Target, a bacterial promiscuous acyl-CoA thioesterase: MTKEQVNKKAMSESKSIKTSQVYPQDTNHLHTMFGGILMANVDEIAAITAVKHAGNSVVTASTDSVDFLLPIKNGDILSYEAMVSYTGSSSMEICVQIIIEDVFEGERKLAALSFLTFVALDENGKPVRVPQVYPEDKVEKWFHETAPQRVARRKERRDESKNTIEYLSKIQHIEN

Starting design, a 112-residue nanobody: EVQLVESGGGLVQAGGSLRLSCVASGITVGLYLLAWYRQPPGNERDWVATILGSFISYADSVKGRFTVSRDNAKNTLYLQMNSLEPEDTATYYCWDNEDDIWGQGTLVTVSS

Predicted complex (target, then binder):
Amino acid sequence: MTKEQVNKKAMSESKSIKTSQVYPQDTNHLHTMFGGILMANVDEIAAITAVKHAGNSVVTASTDSVDFLLPIKNGDILSYEAMVSYTGSSSMEICVQIIIEDVFEGERKLAALSFLTFVALDENGKPVRVPQVYPEDKVEKWFHETAPQRVARRKERRDESKNTIEYLSKIQHIEN
Amino acid sequence: EVQLVESGGGLVQAGGSLRLSCVASGITVGLYLLAWYRQPPGNERDWVATILGSFISYADSVKGRFTVSRDNAKNTLYLQMNSLEPEDTATYYCWDNEDDIWGQGTLVTVSS
């Protein structure tokens, strides 16, 4: 009988960073970045981070939250910084910080924050176990140690969604 | 608290069909990754199928014969099994990935 070995990875091993500049075609008439473009970039780097951690294909289980903290304007330089903050058996929580970098003043401002959940699958679509993560610096520790609270909150949100889905099925005759 | 209750197992002759149900409570079918597994007598559990939202996948051994579906109003996951063979004999389980919770299982016996 073979014992299952515990596999662990430092959160730093799968961290991913993407930098970009905001161009006019990415913005609305108020010269602020379209939320949809931001969210597409977030999902992309989160997926890359999840793949790096799992060593397998992944699927997005949910976009759990996106908080828009500062306007992102034409000409801004963005850094998308993603890390695995928590793991279940086959699931991974990805934290993505979206940072406006003022390279001339040397300032960094948190413009948005997002949490996403991915699930690792093998090539046939079978769920596979992922390594556990462990933090090594203060920021990693904060996200890792606060993750159980976020897990509990997103479970509550999903349970509430059930109520809405049931209501809509009844009232609007929407099949699901 | 999450609970998964399988039903619909029984004795069927080779070539026959059965539909298994997994009634969930404490989670919403369709918003969580759920899977069907089976455990043949004297063997380990084998993966059968995965469902998450619109994503569905099957083990090679059951592709084309088994179909996963769900009824969100009843919070129920189904496994439609067609063209059953004696090698499909097993206890079938549904599994909740998020909570790592298993149902009690339902026995399917396929006789020649």

The site on the target spanned a helical stretch from Val151 to Glu166, a strand surface bearing Val59, Ala61, Ser91, Val119 and Leu121, and loops around Ser90 and from Asn124 to Arg129. In the starting design, the binder's first complementarity-determining region (CDR1) lay mainly against the helix. CDR2 and framework Trp47 covered the strands and the Asn124 loop, while CDR3 reached the target's Pro127 and Lys155. Residues are numbered sequentially along each chain, not by an antibody scheme.

All structures and binding outcomes described here came from computation, and none was measured. Each variant was compared with the reference, meaning the best design up to that point.

## Variant 1: position 31

The first swap was leucine 31 to phenylalanine in CDR1, where the leucine had rested against the target's Arg158 and Ile165. Predicted affinity rose, and this variant became the reference.

Phe31 contacted Arg158 and Ser161, and the binder's Leu33 gained a contact with the target's Pro127. A flat aromatic ring can lie along an arginine side chain, and it probably covered this face of the helix better than leucine had.

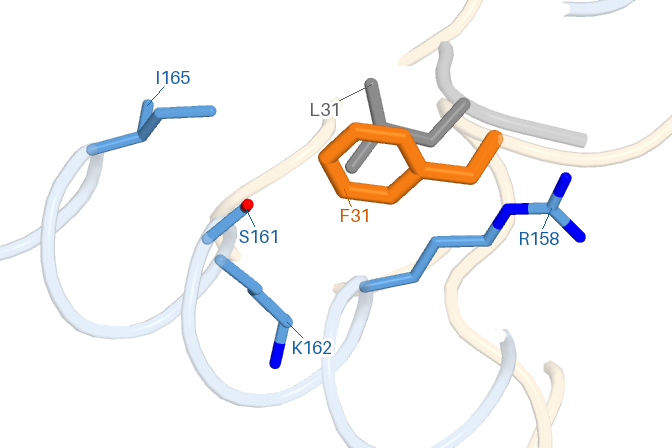
Leucine 31 to phenylalanine, with the old side chain in gray, the new one in orange, and target residues Arg158, Ser161, Lys162 and Ile165 in blue. Only one of the repeated predictions is pictured each time, with dashes for its possible hydrogen bonds; the text counts only contacts that most of the models share.

## Variant 2: positions 33 and 97

This variant combined leucine 33 to lysine in CDR1 with asparagine 97 to serine in CDR3. Leu33 had touched the target's Val119 and Pro127, and Asn97 had hydrogen-bonded to its Ser90. The pair was predicted to be severely damaging and was dropped.

The complex could not be modelled with confidence, so no new contacts could be assigned. Burying a lysine charge against two nonpolar residues was a plausible cause, although neither swap was tested alone.

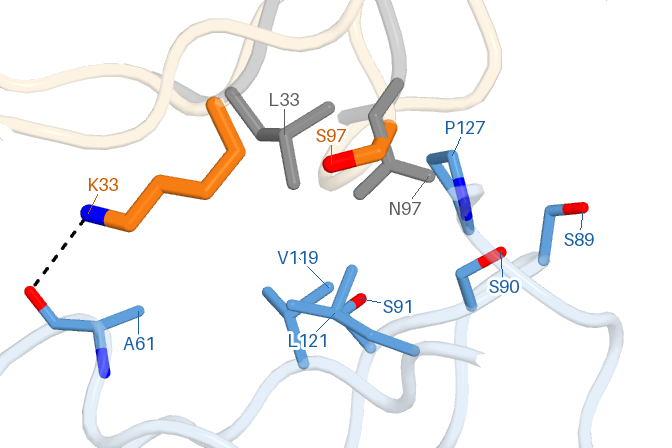
Leucine 33 to lysine and asparagine 97 to serine, with target residues including Ser90, Val119 and Pro127.

## Variant 3: position 58

In CDR2, the swap of tyrosine 58 to histidine replaced a residue that only grazed the target's Asn124. Predicted affinity was essentially unchanged, and the reference stood.

His58 made no consistent contact with the target. The neighbouring Ser57 moved its hydrogen bond from the target backbone at Gly125 to that at Asn124. Position 58 appeared too peripheral for this swap to matter.

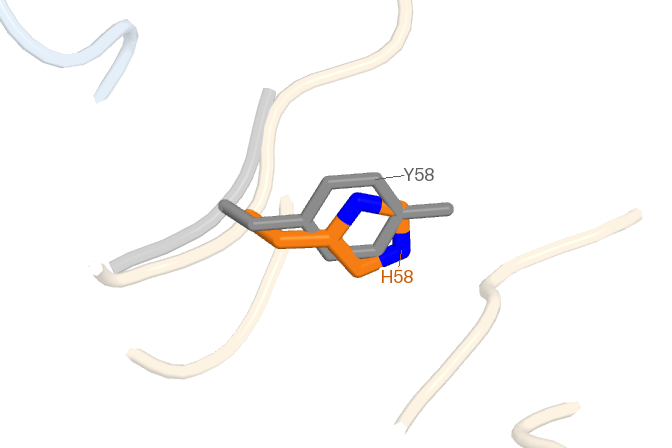
Tyrosine 58 to histidine, with no target residue near enough to be drawn.

## Variant 4: positions 32 and 99

Tyrosine 32 to valine in CDR1 was paired with aspartate 99 to isoleucine in CDR3. The tyrosine had lain against the target's Arg158, and the aspartate had formed a salt bridge with its Lys155. The variant was expected to be a weaker binder and was not kept.

Val32 scarcely reached Arg158, and Ile99 had no stable partner. The binder's Glu98 formed a new salt bridge with Arg158, which apparently did not compensate. Either loss could have contributed, but isoleucine offered no counterpart to the charge of Lys155.

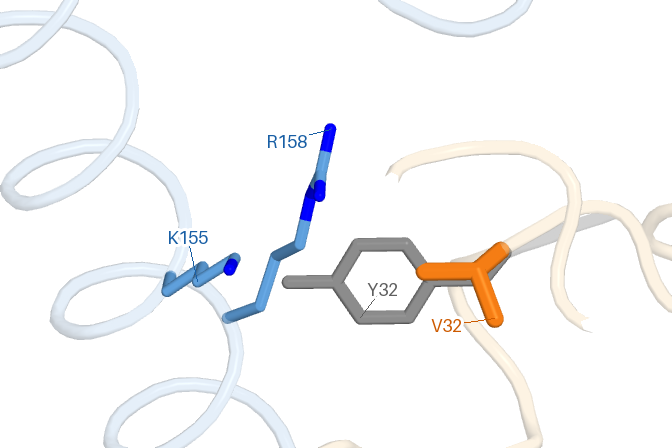
Tyrosine 32 to valine, with target residues Lys155 and Arg158.

## Variant 5: positions 28 and 97

The next swaps were threonine 28 to tyrosine in CDR1 and asparagine 97 to histidine. In the reference, Thr28 hydrogen-bonded to the target's Asp159 and touched Lys162, while Asn97 bonded to Ser90. Predicted affinity fell, so both were discarded.

Tyr28 lost the Asp159 bond but contacted Lys162 and Ile165. His97 bonded to Ser90, including its backbone, and extended to Ser91 and Val119. The broader contacts did not explain the decline, which could not be assigned to either swap.

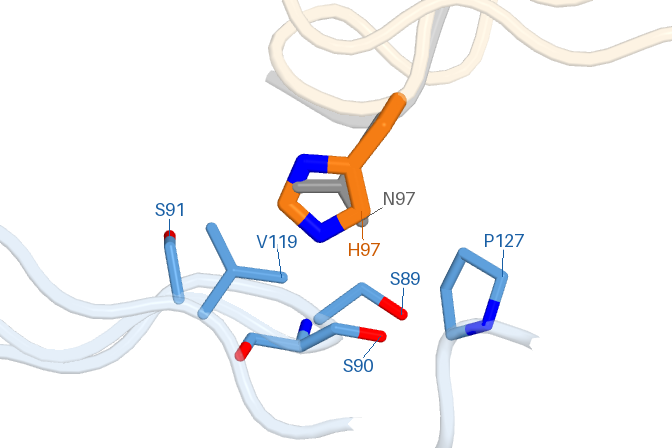
Asparagine 97 to histidine, with target residues including Ser90, Ser91 and Val119.

## Variant 6: position 32

Tyrosine 32 to threonine removed the ring that lay against the target's Arg158. The swap was predicted to be tolerated, with no clear gain, and the reference was retained.

Thr32 made only marginal contact with Arg158, and the binder's Glu98 again formed a salt bridge with that arginine. Because threonine resembles valine in size and shape, this result suggested, without proving, that losing Asp99 was the larger cost in variant 4.

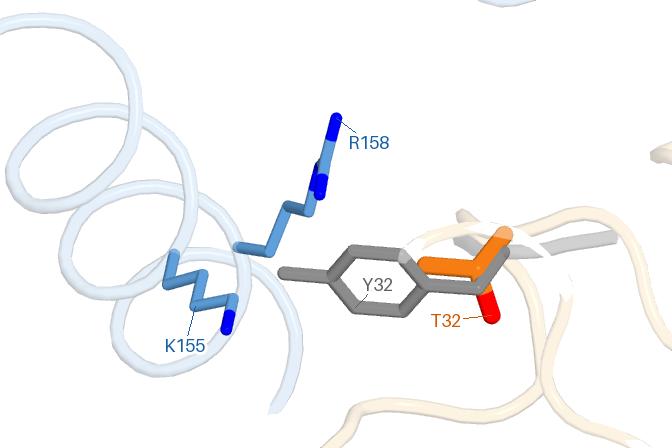
Tyrosine 32 to threonine, with target residues Lys155 and Arg158.

## Variant 7: positions 52 and 55

Two swaps were made in CDR2, leucine 52 to tryptophan and phenylalanine 55 to tyrosine. The original residues had touched the target's Ala61 and Leu121, respectively. Predicted affinity was lower, and neither swap was carried forward.

Trp52 spread across Val59, Thr60, Ala61 and Val119, and Tyr55 stayed on Leu121. However, the binder's Leu33 and Thr50 lost contact with Pro127, and Ser57 no longer packed against Gly125. The bulky tryptophan may have lifted the binder off that loop, though an effect of the tyrosine hydroxyl was not excluded.

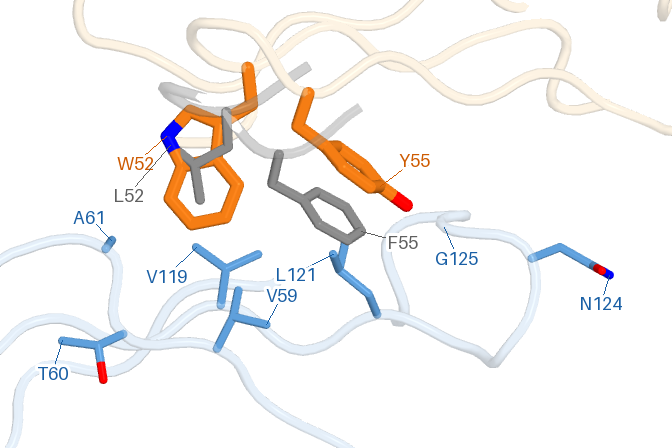
Leucine 52 to tryptophan and phenylalanine 55 to tyrosine, with target residues including Val59, Ala61, Val119 and Leu121.

## Variant 8: positions 31 and 52

Phenylalanine 31 to isoleucine was combined with leucine 52 to isoleucine. Phe31 had covered the target's Arg158 and Ser161, and Leu52 had met Ala61. The variant was inferior by the computed score and was set aside.

Ile31 retained only Arg158, whereas Ile52 kept Ala61 and added Val119. The binder's Glu98 also paired with Arg158. Loss of the ring at position 31 was the likelier cause, in keeping with variant 1, but the swaps were not separated.

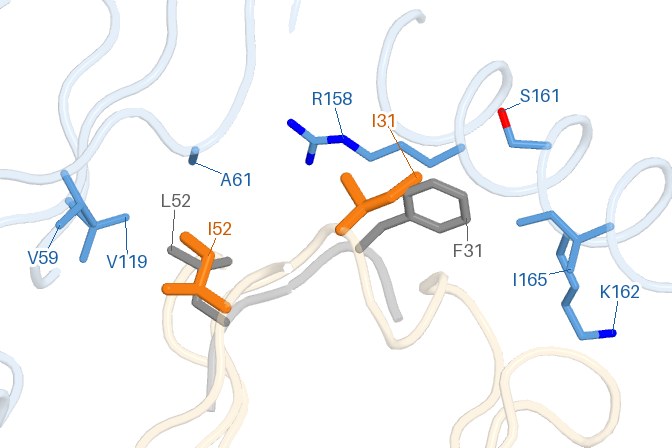
Phenylalanine 31 to isoleucine and leucine 52 to isoleucine, with target residues including Ala61, Val119, Arg158 and Ser161.

## Variant 9: positions 30 and 57

This variant carried glycine 30 to methionine in CDR1 and serine 57 to alanine in CDR2. Gly30 had made no lasting contact, while Ser57 had touched the target's Gly125 and hydrogen-bonded to its backbone. Together the swaps were predicted to be advantageous, and the variant became the reference.

Met30 reached the target's Ile165, and Ala57 remained against Gly125 without the hydrogen bond. Added nonpolar contact on the helix offered a plausible explanation, although the gain belonged to the pair.

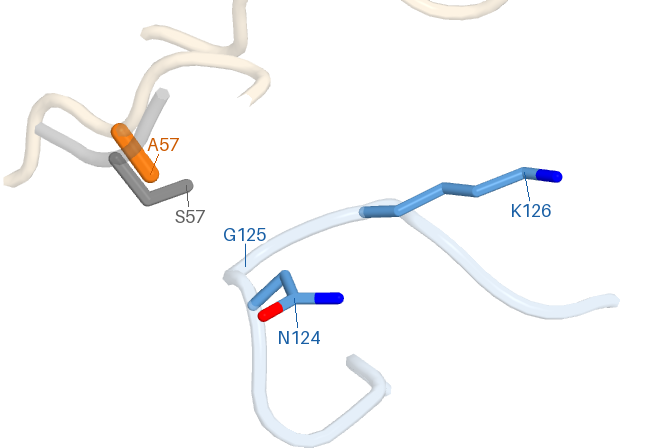
Serine 57 to alanine, with target residues Asn124, Gly125 and Lys126.

## Variant 10: position 100

Aspartate 100 to tyrosine altered a CDR3 residue that touched the target's Ser89 and formed a salt bridge with Arg129. Predicted affinity fell, and the aspartate was kept.

Tyr100 preserved the Ser89 contact but could not supply the salt bridge. This single swap indicated that the negative charge facing Arg129 was probably worth more than added bulk.

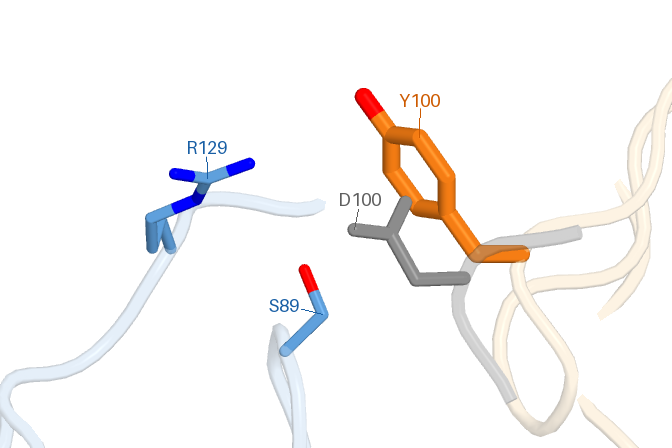
Aspartate 100 to tyrosine, with target residues Ser89 and Arg129.

## Variant 11: position 52

The swap of leucine 52 to phenylalanine enlarged the residue facing the target's Ala61. Predicted affinity stayed about level, so the reference did not change.

Phe52 contacted Val59, Ala61 and Val119, while the binder's Leu33 lost its contact with Val119. The ring seemed to take over surface from a neighbour, leaving little net benefit.

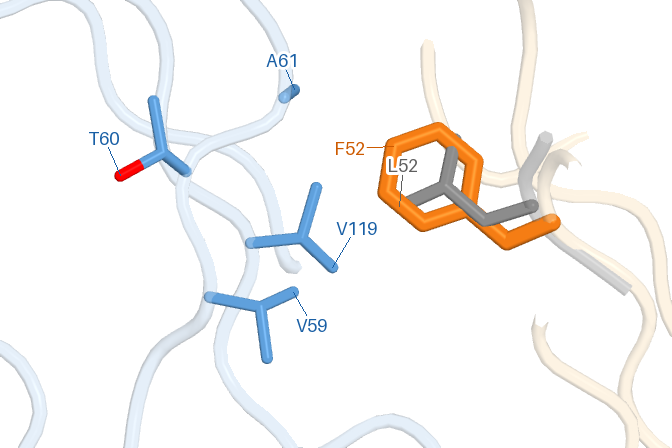
Leucine 52 to phenylalanine, with target residues Val59, Thr60, Ala61 and Val119.

## Variant 12: positions 28 and 97

Threonine 28 to proline was tested with asparagine 97 to valine. Thr28 had engaged the target's Asp159 and Lys162, and Asn97 had bonded to the side chain and backbone of Ser90. The combination was predicted to be tolerated but no better, and it was not adopted.

Both residues lost their hydrogen bonds, with Pro28 lying against Arg158 and Lys162, and Val97 against Pro127. The binder's Glu98 gained a bond through its backbone to Ser91, a contact with Thr117 and a salt bridge with Arg158. Meanwhile, binder residues Leu33, Phe55 and Trp95 lost contact with Pro127, Gly125 and Ser89, respectively. These gains and losses apparently balanced.

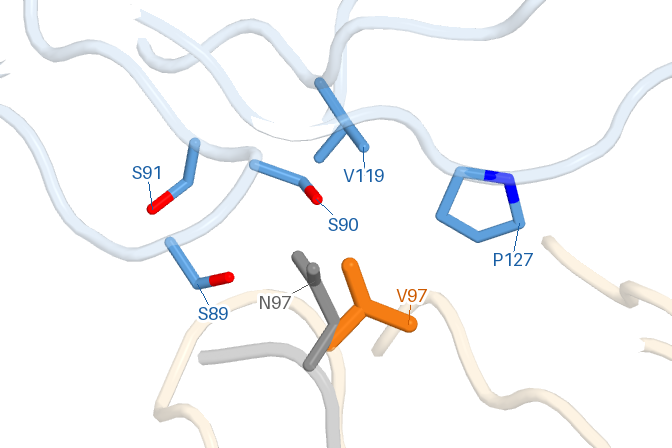
Asparagine 97 to valine, with target residues including Ser90, Ser91 and Pro127.

## Variant 13: position 97

Asparagine 97 to valine was then made alone, at the residue bonded to the target's Ser90. The variant was expected to bind about as well as the reference, which remained in place.

Val97 again turned to Pro127, and Leu33, Phe55 and Trp95 lost the same contacts. The binder's Glu98 gained its Ser91 and Thr117 contacts, and Ile27 met the target's Lys155. The Ser90 bonds therefore seemed replaceable, and the similarity to variant 12 implied that Pro28 had had little effect.

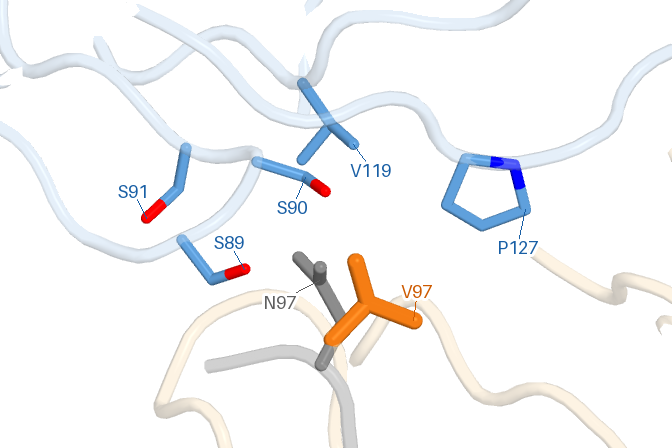
Asparagine 97 to valine as a single swap, with target residues including Ser90, Val119 and Pro127.

## Variant 14: positions 31 and 98

Phenylalanine 31 to tyrosine was paired with glutamate 98 to arginine in CDR3. In the current reference, Phe31 contacted the target's Arg158, Ser161, Lys162 and Ile165, and Glu98 hydrogen-bonded to Ser91. Predicted affinity was much lower, and the variant was rejected.

Tyr31 kept Arg158 and hydrogen-bonded to Ser161 but lost Lys162 and Ile165. Arg98 lay against the target's Lys155, whose salt bridge with the binder's Asp99 disappeared. Trp95 also lost Ser89, and Asn97 lost its bond to the Ser90 backbone. Charge repulsion near Lys155 may have disturbed CDR3, although the tyrosine could have shared the cost.

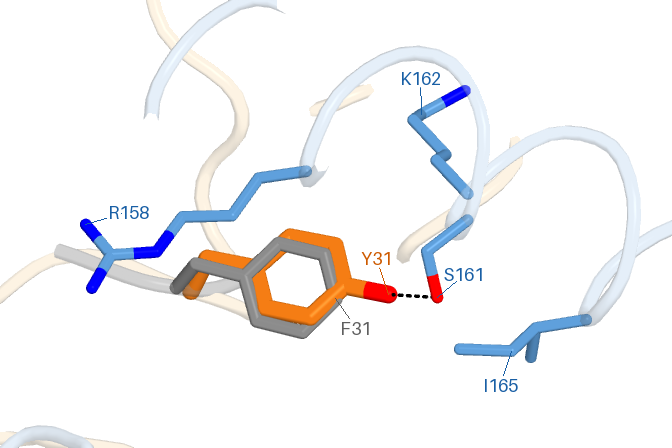
Phenylalanine 31 to tyrosine, with target residues Arg158, Ser161, Lys162 and Ile165.

## Variant 15: positions 31 and 32

Phenylalanine 31 to methionine and tyrosine 32 to leucine replaced adjacent rings in CDR1. Phe31 had spanned the target helix from Arg158 to Ile165, and Tyr32 had both touched and hydrogen-bonded to Arg158. The variant was expected to be a weaker binder and was not retained.

Met31 reached only Arg158 and Ser161, and Leu32 touched Arg158 without the bond. In CDR3, Glu98 paired with Arg158, but Trp95 and Asp100 lost Ser89, and Asn97 lost its bond to the Ser90 backbone. Since position 32 had earlier tolerated threonine, removal of Phe31 was the more probable cause, though it was not isolated.

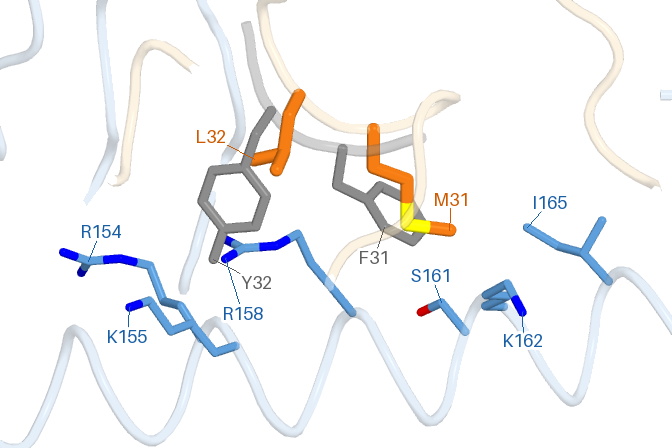
Phenylalanine 31 to methionine and tyrosine 32 to leucine, with target residues including Arg158, Ser161, Lys162 and Ile165.

## Final design and preferences of the target

The best design was variant 9, which carried leucine 31 to phenylalanine, glycine 30 to methionine and serine 57 to alanine. Its interface was modelled with confidence, and its predicted affinity was higher than that of the starting design.

Final sequence: EVQLVESGGGLVQAGGSLRLSCVASGITVMFYLLAWYRQPPGNERDWVATILGSFIAYADSVKGRFTVSRDNAKNTLYLQMNSLEPEDTATYYCWDNEDDIWGQGTLVTVSS

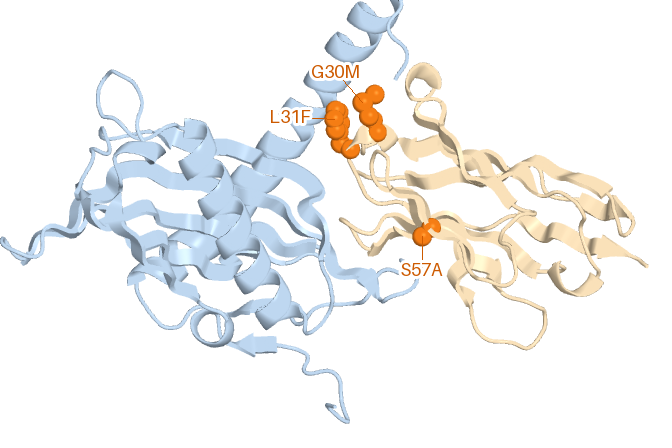
The final complex, with the target in pale blue, the binder in pale orange, and side chains that differ from the start as orange spheres.

On the target helix, the predictions favored phenylalanine at binder position 31, lying across Arg158 to Ile165. Methionine at position 30, facing Ile165, was favored together with alanine at position 57. On the strands and adjoining loop, they favored keeping the nonpolar Leu33 and Phe55, with leucine or phenylalanine at position 52. The binder's Trp47 and Thr50 held the Gly125 loop in the models but were never varied.

In CDR3, the predictions favored keeping the acidic run, with Asp100 facing the target's Arg129 and, less directly supported, Asp99 facing Lys155 and Glu98 beside Ser91. Binder positions 28, 32, 58 and 97 each accepted a replacement without predicted gain.

The predictions argued against removing the charge at position 100. On the evidence of paired swaps only, they also disfavored lysine at position 33, arginine at 98, tryptophan at 52 and replacement of Phe31. Extra contacts from a larger side chain did not by themselves raise predicted affinity, particularly when neighbouring residues lost theirs.